# A nanobody against an SCP2 domain-containing protein

The target was an SCP2 domain-containing protein from the TACK group of archaea.

Target sequence: MNLSTTSSCLFLSEQWVRRMGTAIEKAKATDPEVKSLASEFSISVAYVISNIPKRLQQIYNSDRVAIYVELEEGVLKRFTAAKDIPKEKDPNFTVESGYGTAKSIFLGEMNLASAFVRRAFKVKPFTRIYANPSFSAKSLTTFNVLLKVMHKVETEFPE

Starting nanobody: QVQLVESGGGLVQPGGSLRLSCAASGFTSRIRIMGWYRQAPGKQRELVARFGRDGSTDYADSVKGRFTISGDNAKNTVYLQMNSLKPEDTAVYYCNAYELRSDYGYDLRQYWGQGTQVTVSS

Folding the sequences together gives this model.
Amino acid sequence: MNLSTTSSCLFLSEQWVRRMGTAIEKAKATDPEVKSLASEFSISVAYVISNIPKRLQQIYNSDRVAIYVELEEGVLKRFTAAKDIPKEKDPNFTVESGYGTAKSIFLGEMNLASAFVRRAFKVKPFTRIYANPSFSAKSLTTFNVLLKVMHKVETEFPE
Amino acid sequence: QVQLVESGGGLVQPGGSLRLSCAASGFTSRIRIMGWYRQAPGKQRELVARFGRDGSTDYADSVKGRFTISGDNAKNTVYLQMNSLKPEDTAVYYCNAYELRSDYGYDLRQYWGQGTQVTVSS
């Protein structure tokens, strides 16, 4: 397959997460839904994605990649991609899935609530989901908003 | 190391005005967000206002319409114009800044100033 000379960037790459962070930063100026997240909510999530395509395996020297997202009082502080979860971080949730599920979620083909119910991904610690329902609901709302912003950025999916 | 220097605090009567400023130095990358938090005795520190490098602003509900944040990206300086001051605005006001640290990934480091006292009293 011939690679296009488009401005798209490779899904789950370091360039991709940088573009996502920049897009979210810029959306605060232009999108009332994103702006409404400022100041009221803090959360950290690590998303460990396994069975990544060969192109990504070559980048990370691994069959998996960890995406780390940190929001503090509505500010996106960190959105990174690496072989492992950042060593000194203790995320509120760790999410695990295969590459296919991650792609489907990003493309809007599978929403976060449905993915959880269908066991398409695992969330740890599982007990925390039910221990604070308000926090869990705000988490879901927050990441659904972020996914809408991220979807607007042109992305190349390795196969 | 980023250093944040606040100025402009002081004592003012209710209904009065003050203008705070904060200048950042010592950063190795671009400052993306600067702003102000405040902390009254016995209370938690709270957001007052933030100014993004793209010109975006964010205000706490308690200060909307009374406070205006602005910035000079060339000087890495943020200003807080505080009008119609009330006794409940009495607090230490801390400058805050987020520095983007990496060309790959998106990673903001947070820094704090030493604070400047604002007292609103008759």

The site joined a helical surface of the target, from Glu14 to Lys35, to its strands and turn from Glu72 to Thr80. The nanobody's CDR3 spanned both, with CDR1 and CDR2 alongside. Numbering is sequential along each chain and follows no antibody scheme.

All structures and effects here were computed, and none has been confirmed by experiment. Each round substituted nanobody residues in the template, the best design up to that point, and was compared with it.

## The target's turn and helix face

Round 1, Arg50Leu in CDR2, was expected to hurt badly. Arg50 had packed on target Val75 and hydrogen-bonded to the backbone of target Glu73, and the variant could not be placed reliably. Leucine is shorter and has no side-chain donor, so losing that bond was a plausible cause.

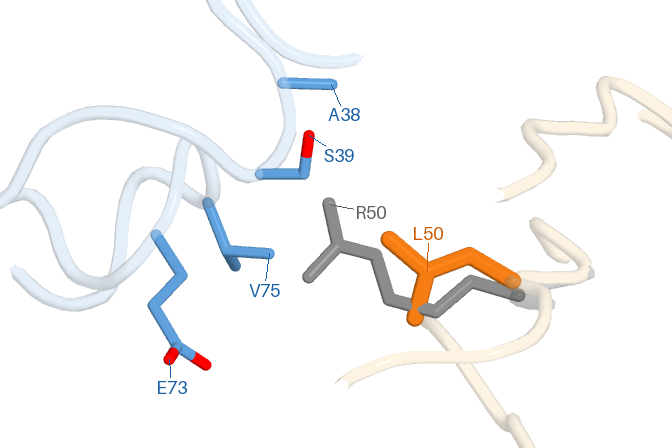
Arg50Leu overlaid on the template pose near target Glu73 and Val75, with the old side chain gray, the new one orange and target residues blue. In every panel, a dashed line is a polar contact in that particular model; a bond that most other predictions lack is treated as absent in the text.

In round 2, Thr57Trp/Tyr104Glu/Gly105Glu/Tyr106Val was computed to be strongly unfavorable. Tyr106 had lain against target Gly21, Thr22, Leu76 and Phe79 and hydrogen-bonded to Glu25, a span valine cannot cover. The two new glutamates also replaced residues touching target Glu14, inviting repulsion. No dependable pose emerged to separate these explanations.

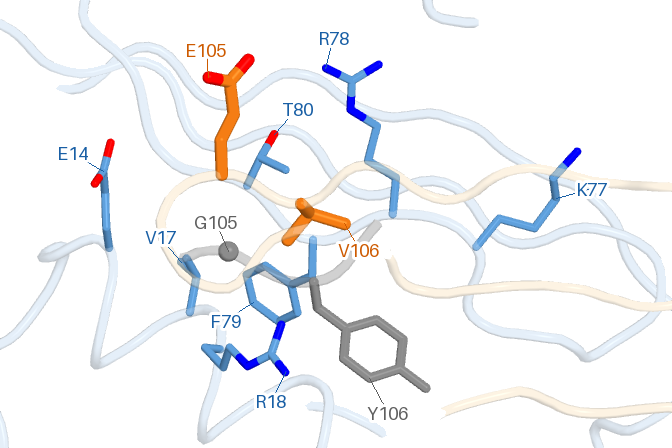
Tyr106Val and Gly105Glu overlaid on the template pose near target Glu14, Arg18 and Phe79.

Gly52Tyr/Ser102Pro/Tyr104Gly, in round 3, was expected to help and became the template. CDR2 position 52 had made no consistent contact, but as tyrosine it packed on target Lys28, whose long aliphatic stem suits a ring. In CDR3, Pro102 gave up serine's backbone hydrogen bond to target Arg18, and Gly104 only grazed target Glu14 and Arg18. The new packing or a reshaped loop may have outweighed those losses.

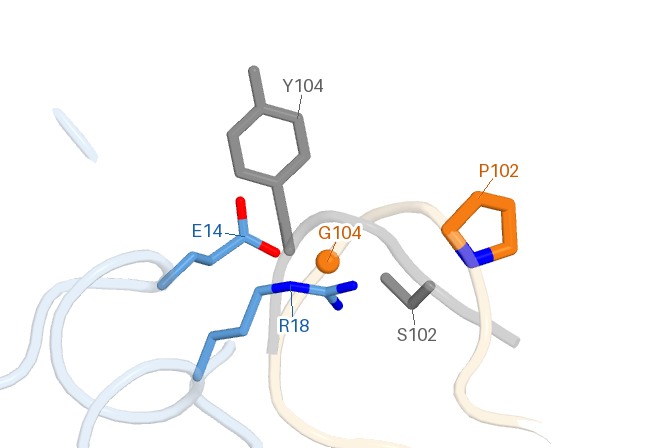
Tyr104Gly and Ser102Pro beside target Glu14 and Arg18.

Round 4 made the single CDR3 substitution Arg101Gly, which was computed to be favorable and was carried forward. Both residues hydrogen-bonded to target Arg18 through the backbone, so the contacts did not explain the gain. Glycine may have let the loop bend more easily, while also removing a positive charge near Arg18.

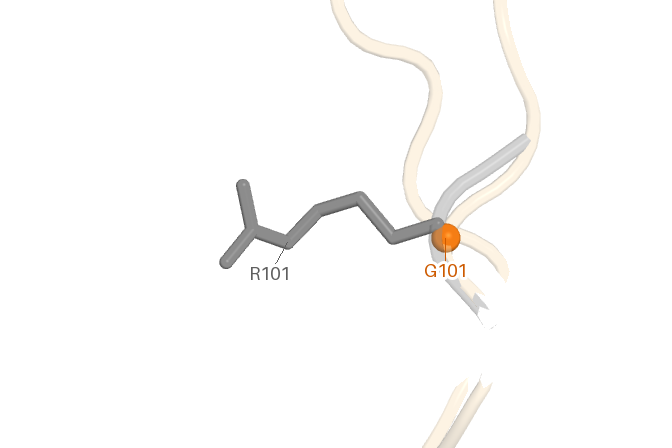
Arg101Gly, with no target residue close enough to be drawn.

For round 5, Arg32Gly/Arg50Met/Tyr106Met was expected to hurt considerably. CDR1 Arg32 had formed a salt bridge with target Glu25, the same residue that accepted Tyr106's hydrogen bond. The substitutions removed both partners, along with Arg50's donor to target Glu73, and the binding mode became uncertain.

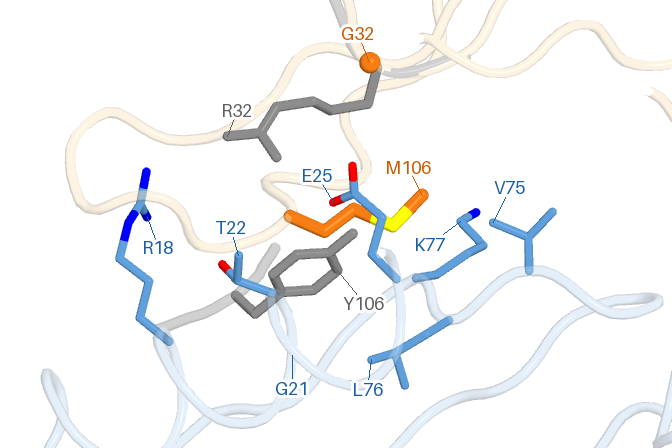
Tyr106Met and Arg32Gly overlaid on the template pose near target Gly21, Thr22 and Glu25.

## Around the target's lysines

Round 6, Asp58Glu/Leu100Ile/Leu108Trp, was computed to be highly unfavorable. Asp58 had paired with target Lys28 and Leu100 had packed on target Arg18. Leu108 had held target Lys77 through packing and a backbone hydrogen bond. Without a trustworthy pose, it remained a guess whether tryptophan's bulk or the subtler changes in length and branching were responsible.

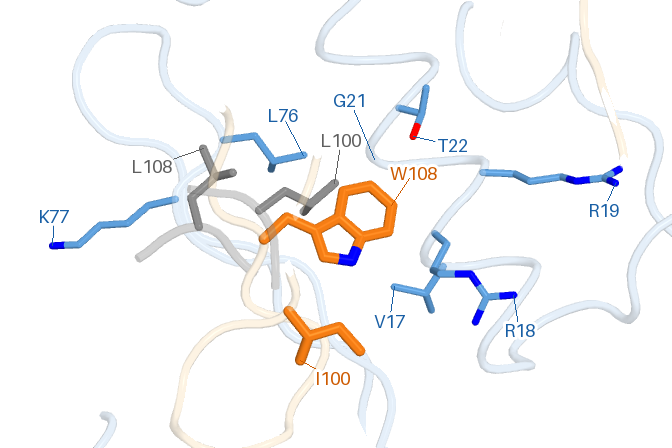
Leu108Trp and Leu100Ile near target Arg18, Leu76 and Lys77.

Ser29Gly/Arg30Ile/Asp54Ser/Gln110Asp, in round 7, was expected to help, and this variant replaced the template. At CDR3 position 110, a hydrogen bond to target Lys77 became a salt bridge. CDR2 Ser54 only brushed target Glu25, Lys26 and Ala29, where aspartate had packed on Ala29. Neither CDR1 position made steady contact before or after.

Elsewhere, nanobody Ser56 gained a hydrogen bond and Asp58 a salt bridge to target Lys35, and the Asp103 backbone bonded to target Arg18. Better charge pairing was a reasonable reading, though no substitution was isolated.

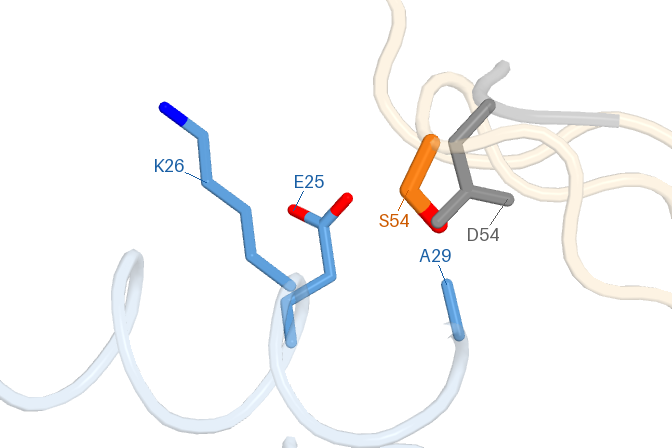
Asp54Ser beside target Glu25, Lys26 and Ala29.

## Between the helix and the strand

In round 8, the chemically mild Ile33Val/Arg50Lys/Tyr106Phe/Leu108Tyr was expected to hurt severely, and its placement was unresolved. Valine shortened a side chain that had packed on target Val75, and lysine kept Arg50's charge without its reach. Phenylalanine lacked the hydroxyl for target Glu25, while tyrosine added bulk by target Lys77. Several small mismatches may have accumulated.

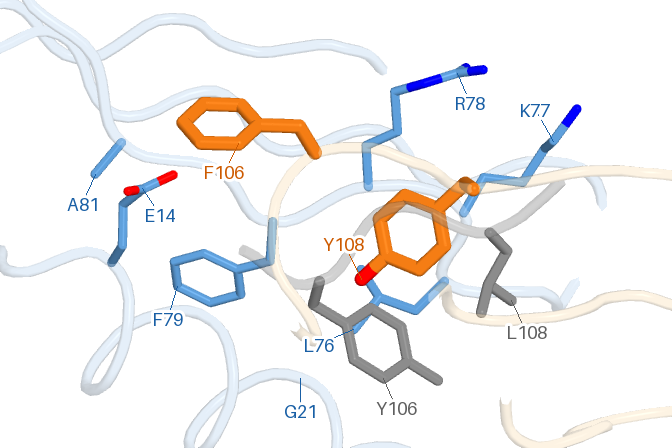
Tyr106Phe and Leu108Tyr overlaid on the template pose near target Gly21, Lys77 and Phe79.

Round 9 tried Arg32Tyr/Ile33Glu/Thr57Gln/Asp110Glu, computed to be very unfavorable. Tyrosine could not reproduce Arg32's salt bridge to target Glu25, and glutamate put a charge where Ile33 had met the hydrophobic target Val75. These seemed likelier causes than Gln57 or Glu110, which could in principle still bond to target Lys35 and Lys77, but no reliable pose confirmed this.

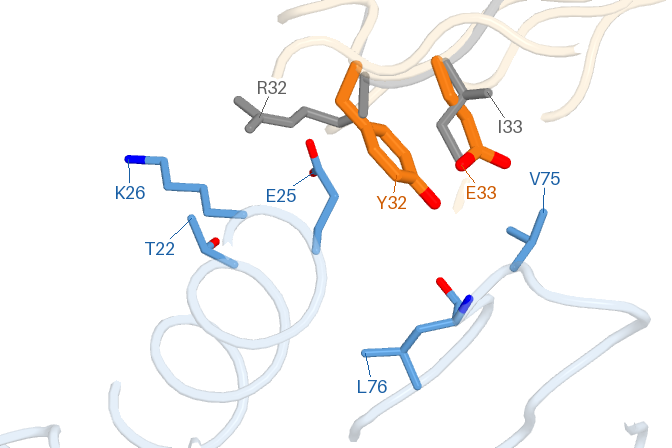
Arg32Tyr and Ile33Glu overlaid on the template pose near target Glu25 and Val75.

Arg50Leu/Arg53Ser/Tyr98Leu/Tyr106Phe, in round 10, was expected to hurt greatly and gave no convincing complex. Arg53 had been at the fringe of target Glu25, and Tyr98 had packed on target Lys77. Because Arg50Leu alone had been so damaging, little could be learned about the other substitutions.

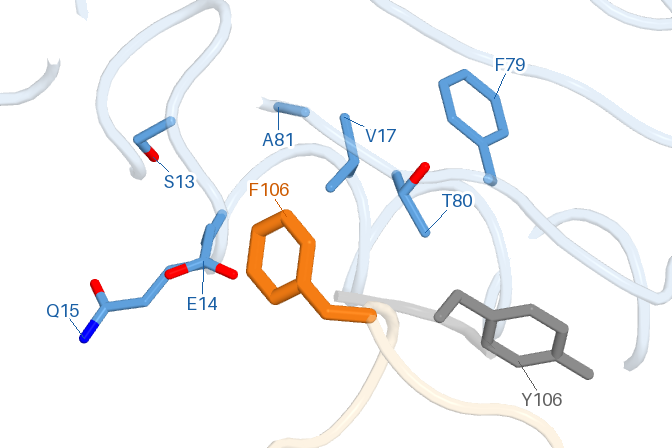
Tyr106Phe overlaid on the template pose near target Val17, Phe79 and Thr80.

Round 11, Ser54Tyr/Pro102Val/Tyr106Glu/Leu108Tyr, was computed to be markedly unfavorable, with the pose left in doubt. Ser54 and Pro102 had made only glancing contacts. Glu106 was the more obvious suspect, since it swapped a well-packed ring for a negative charge near target Glu25.

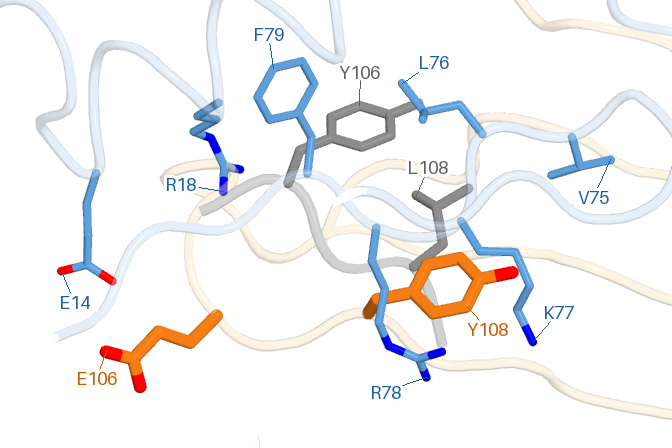
Tyr106Glu and Leu108Tyr overlaid on the template pose near target Leu76, Lys77 and Phe79.

## CDR3 along target Arg18 and Arg78

In round 12, Gly101Thr/Gly104Ile/Gly105Leu/Asp107Thr was expected to do substantial harm. All three glycines had hydrogen-bonded to target Arg18 through their backbones, and side chains may have crowded or stiffened that turn. Threonine also lacked the charge behind Asp107's salt bridge to target Arg78. The variant found no clear position on the target.

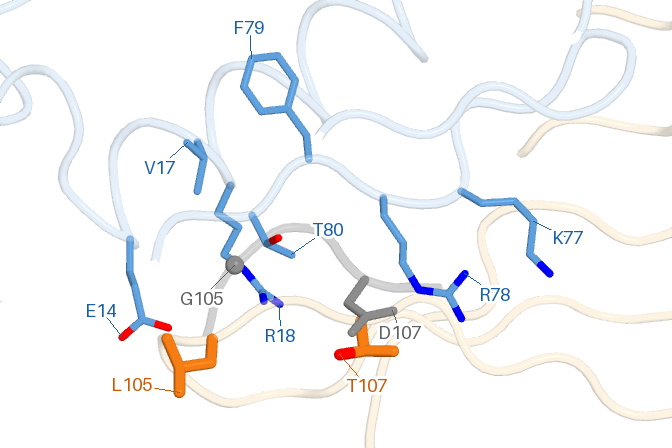
Asp107Thr and Gly105Leu overlaid on the template pose near target Arg18, Arg78 and Thr80.

Tyr98Asp/Tyr106Arg/Leu108Tyr, in round 13, was computed to be strongly unfavorable. Asp98 might have paired with target Lys77, and Arg106 with target Glu25, but no credible pose supported either. Opposite charges apparently did not make up for losing two packed rings and enlarging Leu108.

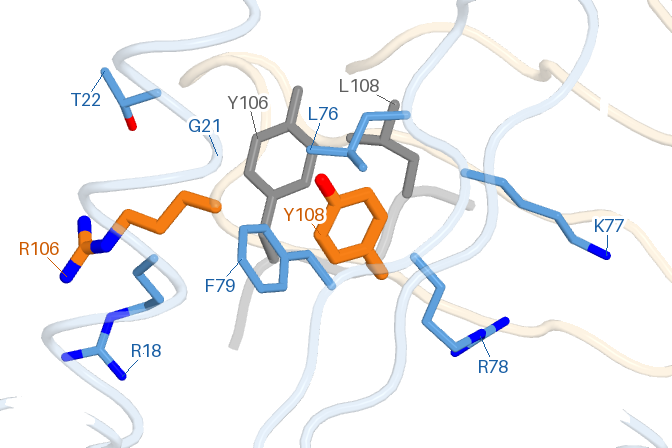
Tyr106Arg and Leu108Tyr near target Gly21, Lys77 and Phe79.

Round 14 combined Arg32Tyr/Pro102Thr/Gly104Pro/Tyr106Asp and was expected to hurt badly. Target Glu25 lost both nanobody partners and gained an acidic neighbor. Proline may also have distorted the turn where Gly104 had bonded to target Arg18, though the pose was too uncertain to tell.

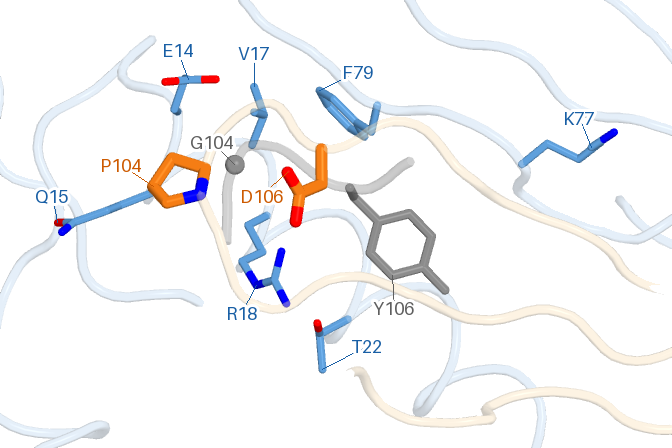
Tyr106Asp and Gly104Pro overlaid on the template pose near target Arg18, Thr22 and Phe79.

## CDR1, CDR2 and the CDR3 strand contact

For round 15, Ile33Phe/Ser56Asn/Tyr106Phe was computed to be very unfavorable, although its contacts could still be read. Phe33 packed on target Val75, Asn56 stayed on target Ala29, and Phe106 kept tyrosine's packing and its backbone bond to target Phe79. Nanobody Tyr98 even gained a hydrogen bond to target Glu72. However, the hydrogen bonds from position 106 to target Glu25 and from position 56 to target Lys35 disappeared, suggesting that packing alone was insufficient.

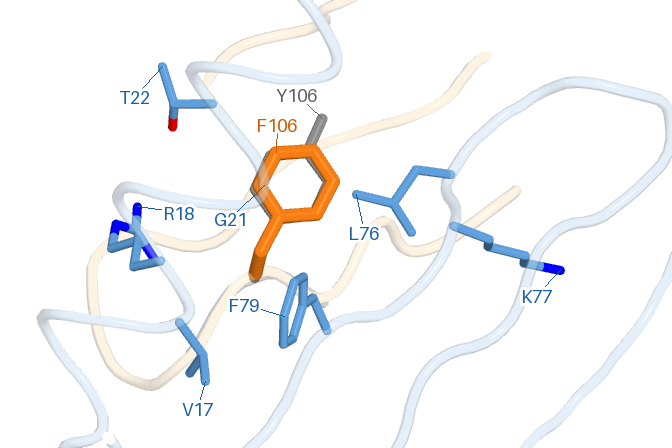
Tyr106Phe among target Gly21, Thr22, Leu76 and Phe79.

Round 16, Gly101Phe/Gly104Asn/Tyr106Arg, was expected to hurt considerably and could not be positioned with confidence. It added side chains to two glycines that had bonded to target Arg18 and replaced the ring between helix and strand. Either change could have unsettled CDR3.

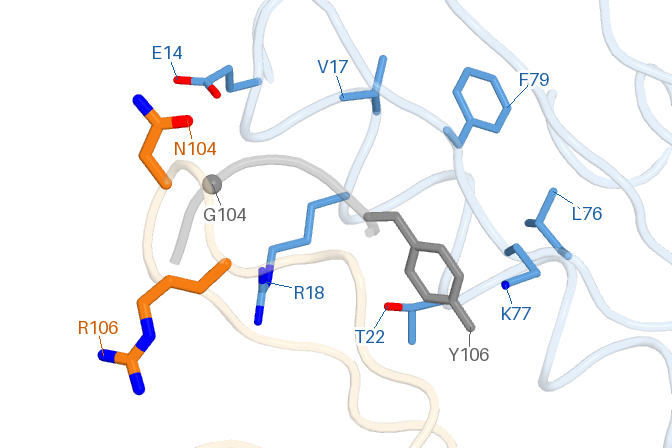
Tyr106Arg and Gly104Asn overlaid on the template pose near target Arg18, Thr22 and Phe79.

In round 17, Ile33Leu/Tyr52Lys/Asp107Tyr was computed to be highly unfavorable, leaving no well-defined complex. Lys52 put a positive charge where tyrosine had packed on target Lys28, and Tyr107 could not form the salt bridge to target Arg78. Both seemed larger disturbances than reshaping Ile33 against target Val75.

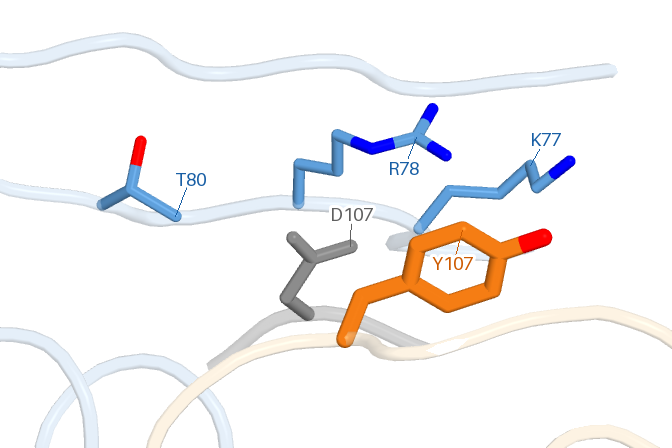
Asp107Tyr overlaid on the template pose near target Lys77, Arg78 and Thr80.

## What the target asks of a binder

The best design came from round 7 and carried the substitutions of rounds 3, 4 and 7. It was computed to be far more favorable than the start, with a confidently predicted interface.

Final nanobody: QVQLVESGGGLVQPGGSLRLSCAASGFTGIIRIMGWYRQAPGKQRELVARFYRSGSTDYADSVKGRFTISGDNAKNTVYLQMNSLKPEDTAVYYCNAYELGPDGGYDLRDYWGQGTQVTVSS

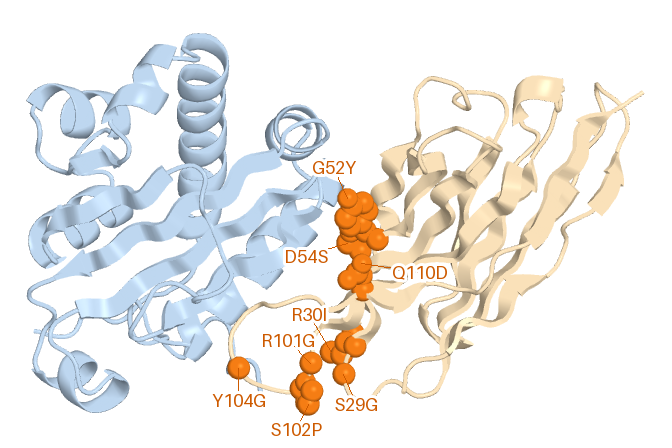
The final complex, with the target pale blue, the nanobody pale orange and side chains that differ from the start as orange spheres.

The predictions favored tyrosine at nanobody position 106, packed between helix and strand with its hydroxyl on target Glu25, and Arg32 pairing with that same glutamate. They favored Arg50 reaching the target Glu73 backbone, with hydrophobic Ile33 on target Val75. Only positions 50 and 101 were changed alone, so the other preferences are inferences from combined substitutions.

Around target Arg18, the models preferred Leu100 for packing and glycines at 101, 104 and 105 for backbone hydrogen bonds. Target Lys35, Arg78 and Lys77 were matched by nanobody aspartates at 58, 107 and 110, with Ser56 also bonding to Lys35. Nanobody Tyr52 packed on target Lys28, and Tyr98 and Leu108 on target Lys77.

The predictions argued against replacing Arg50 or Tyr106, even with similar residues. They also disfavored combinations that filled the glycine-rich turn, enlarged Leu108, placed a charge against target Val75 or removed the salt bridges to target Glu25 and Arg78.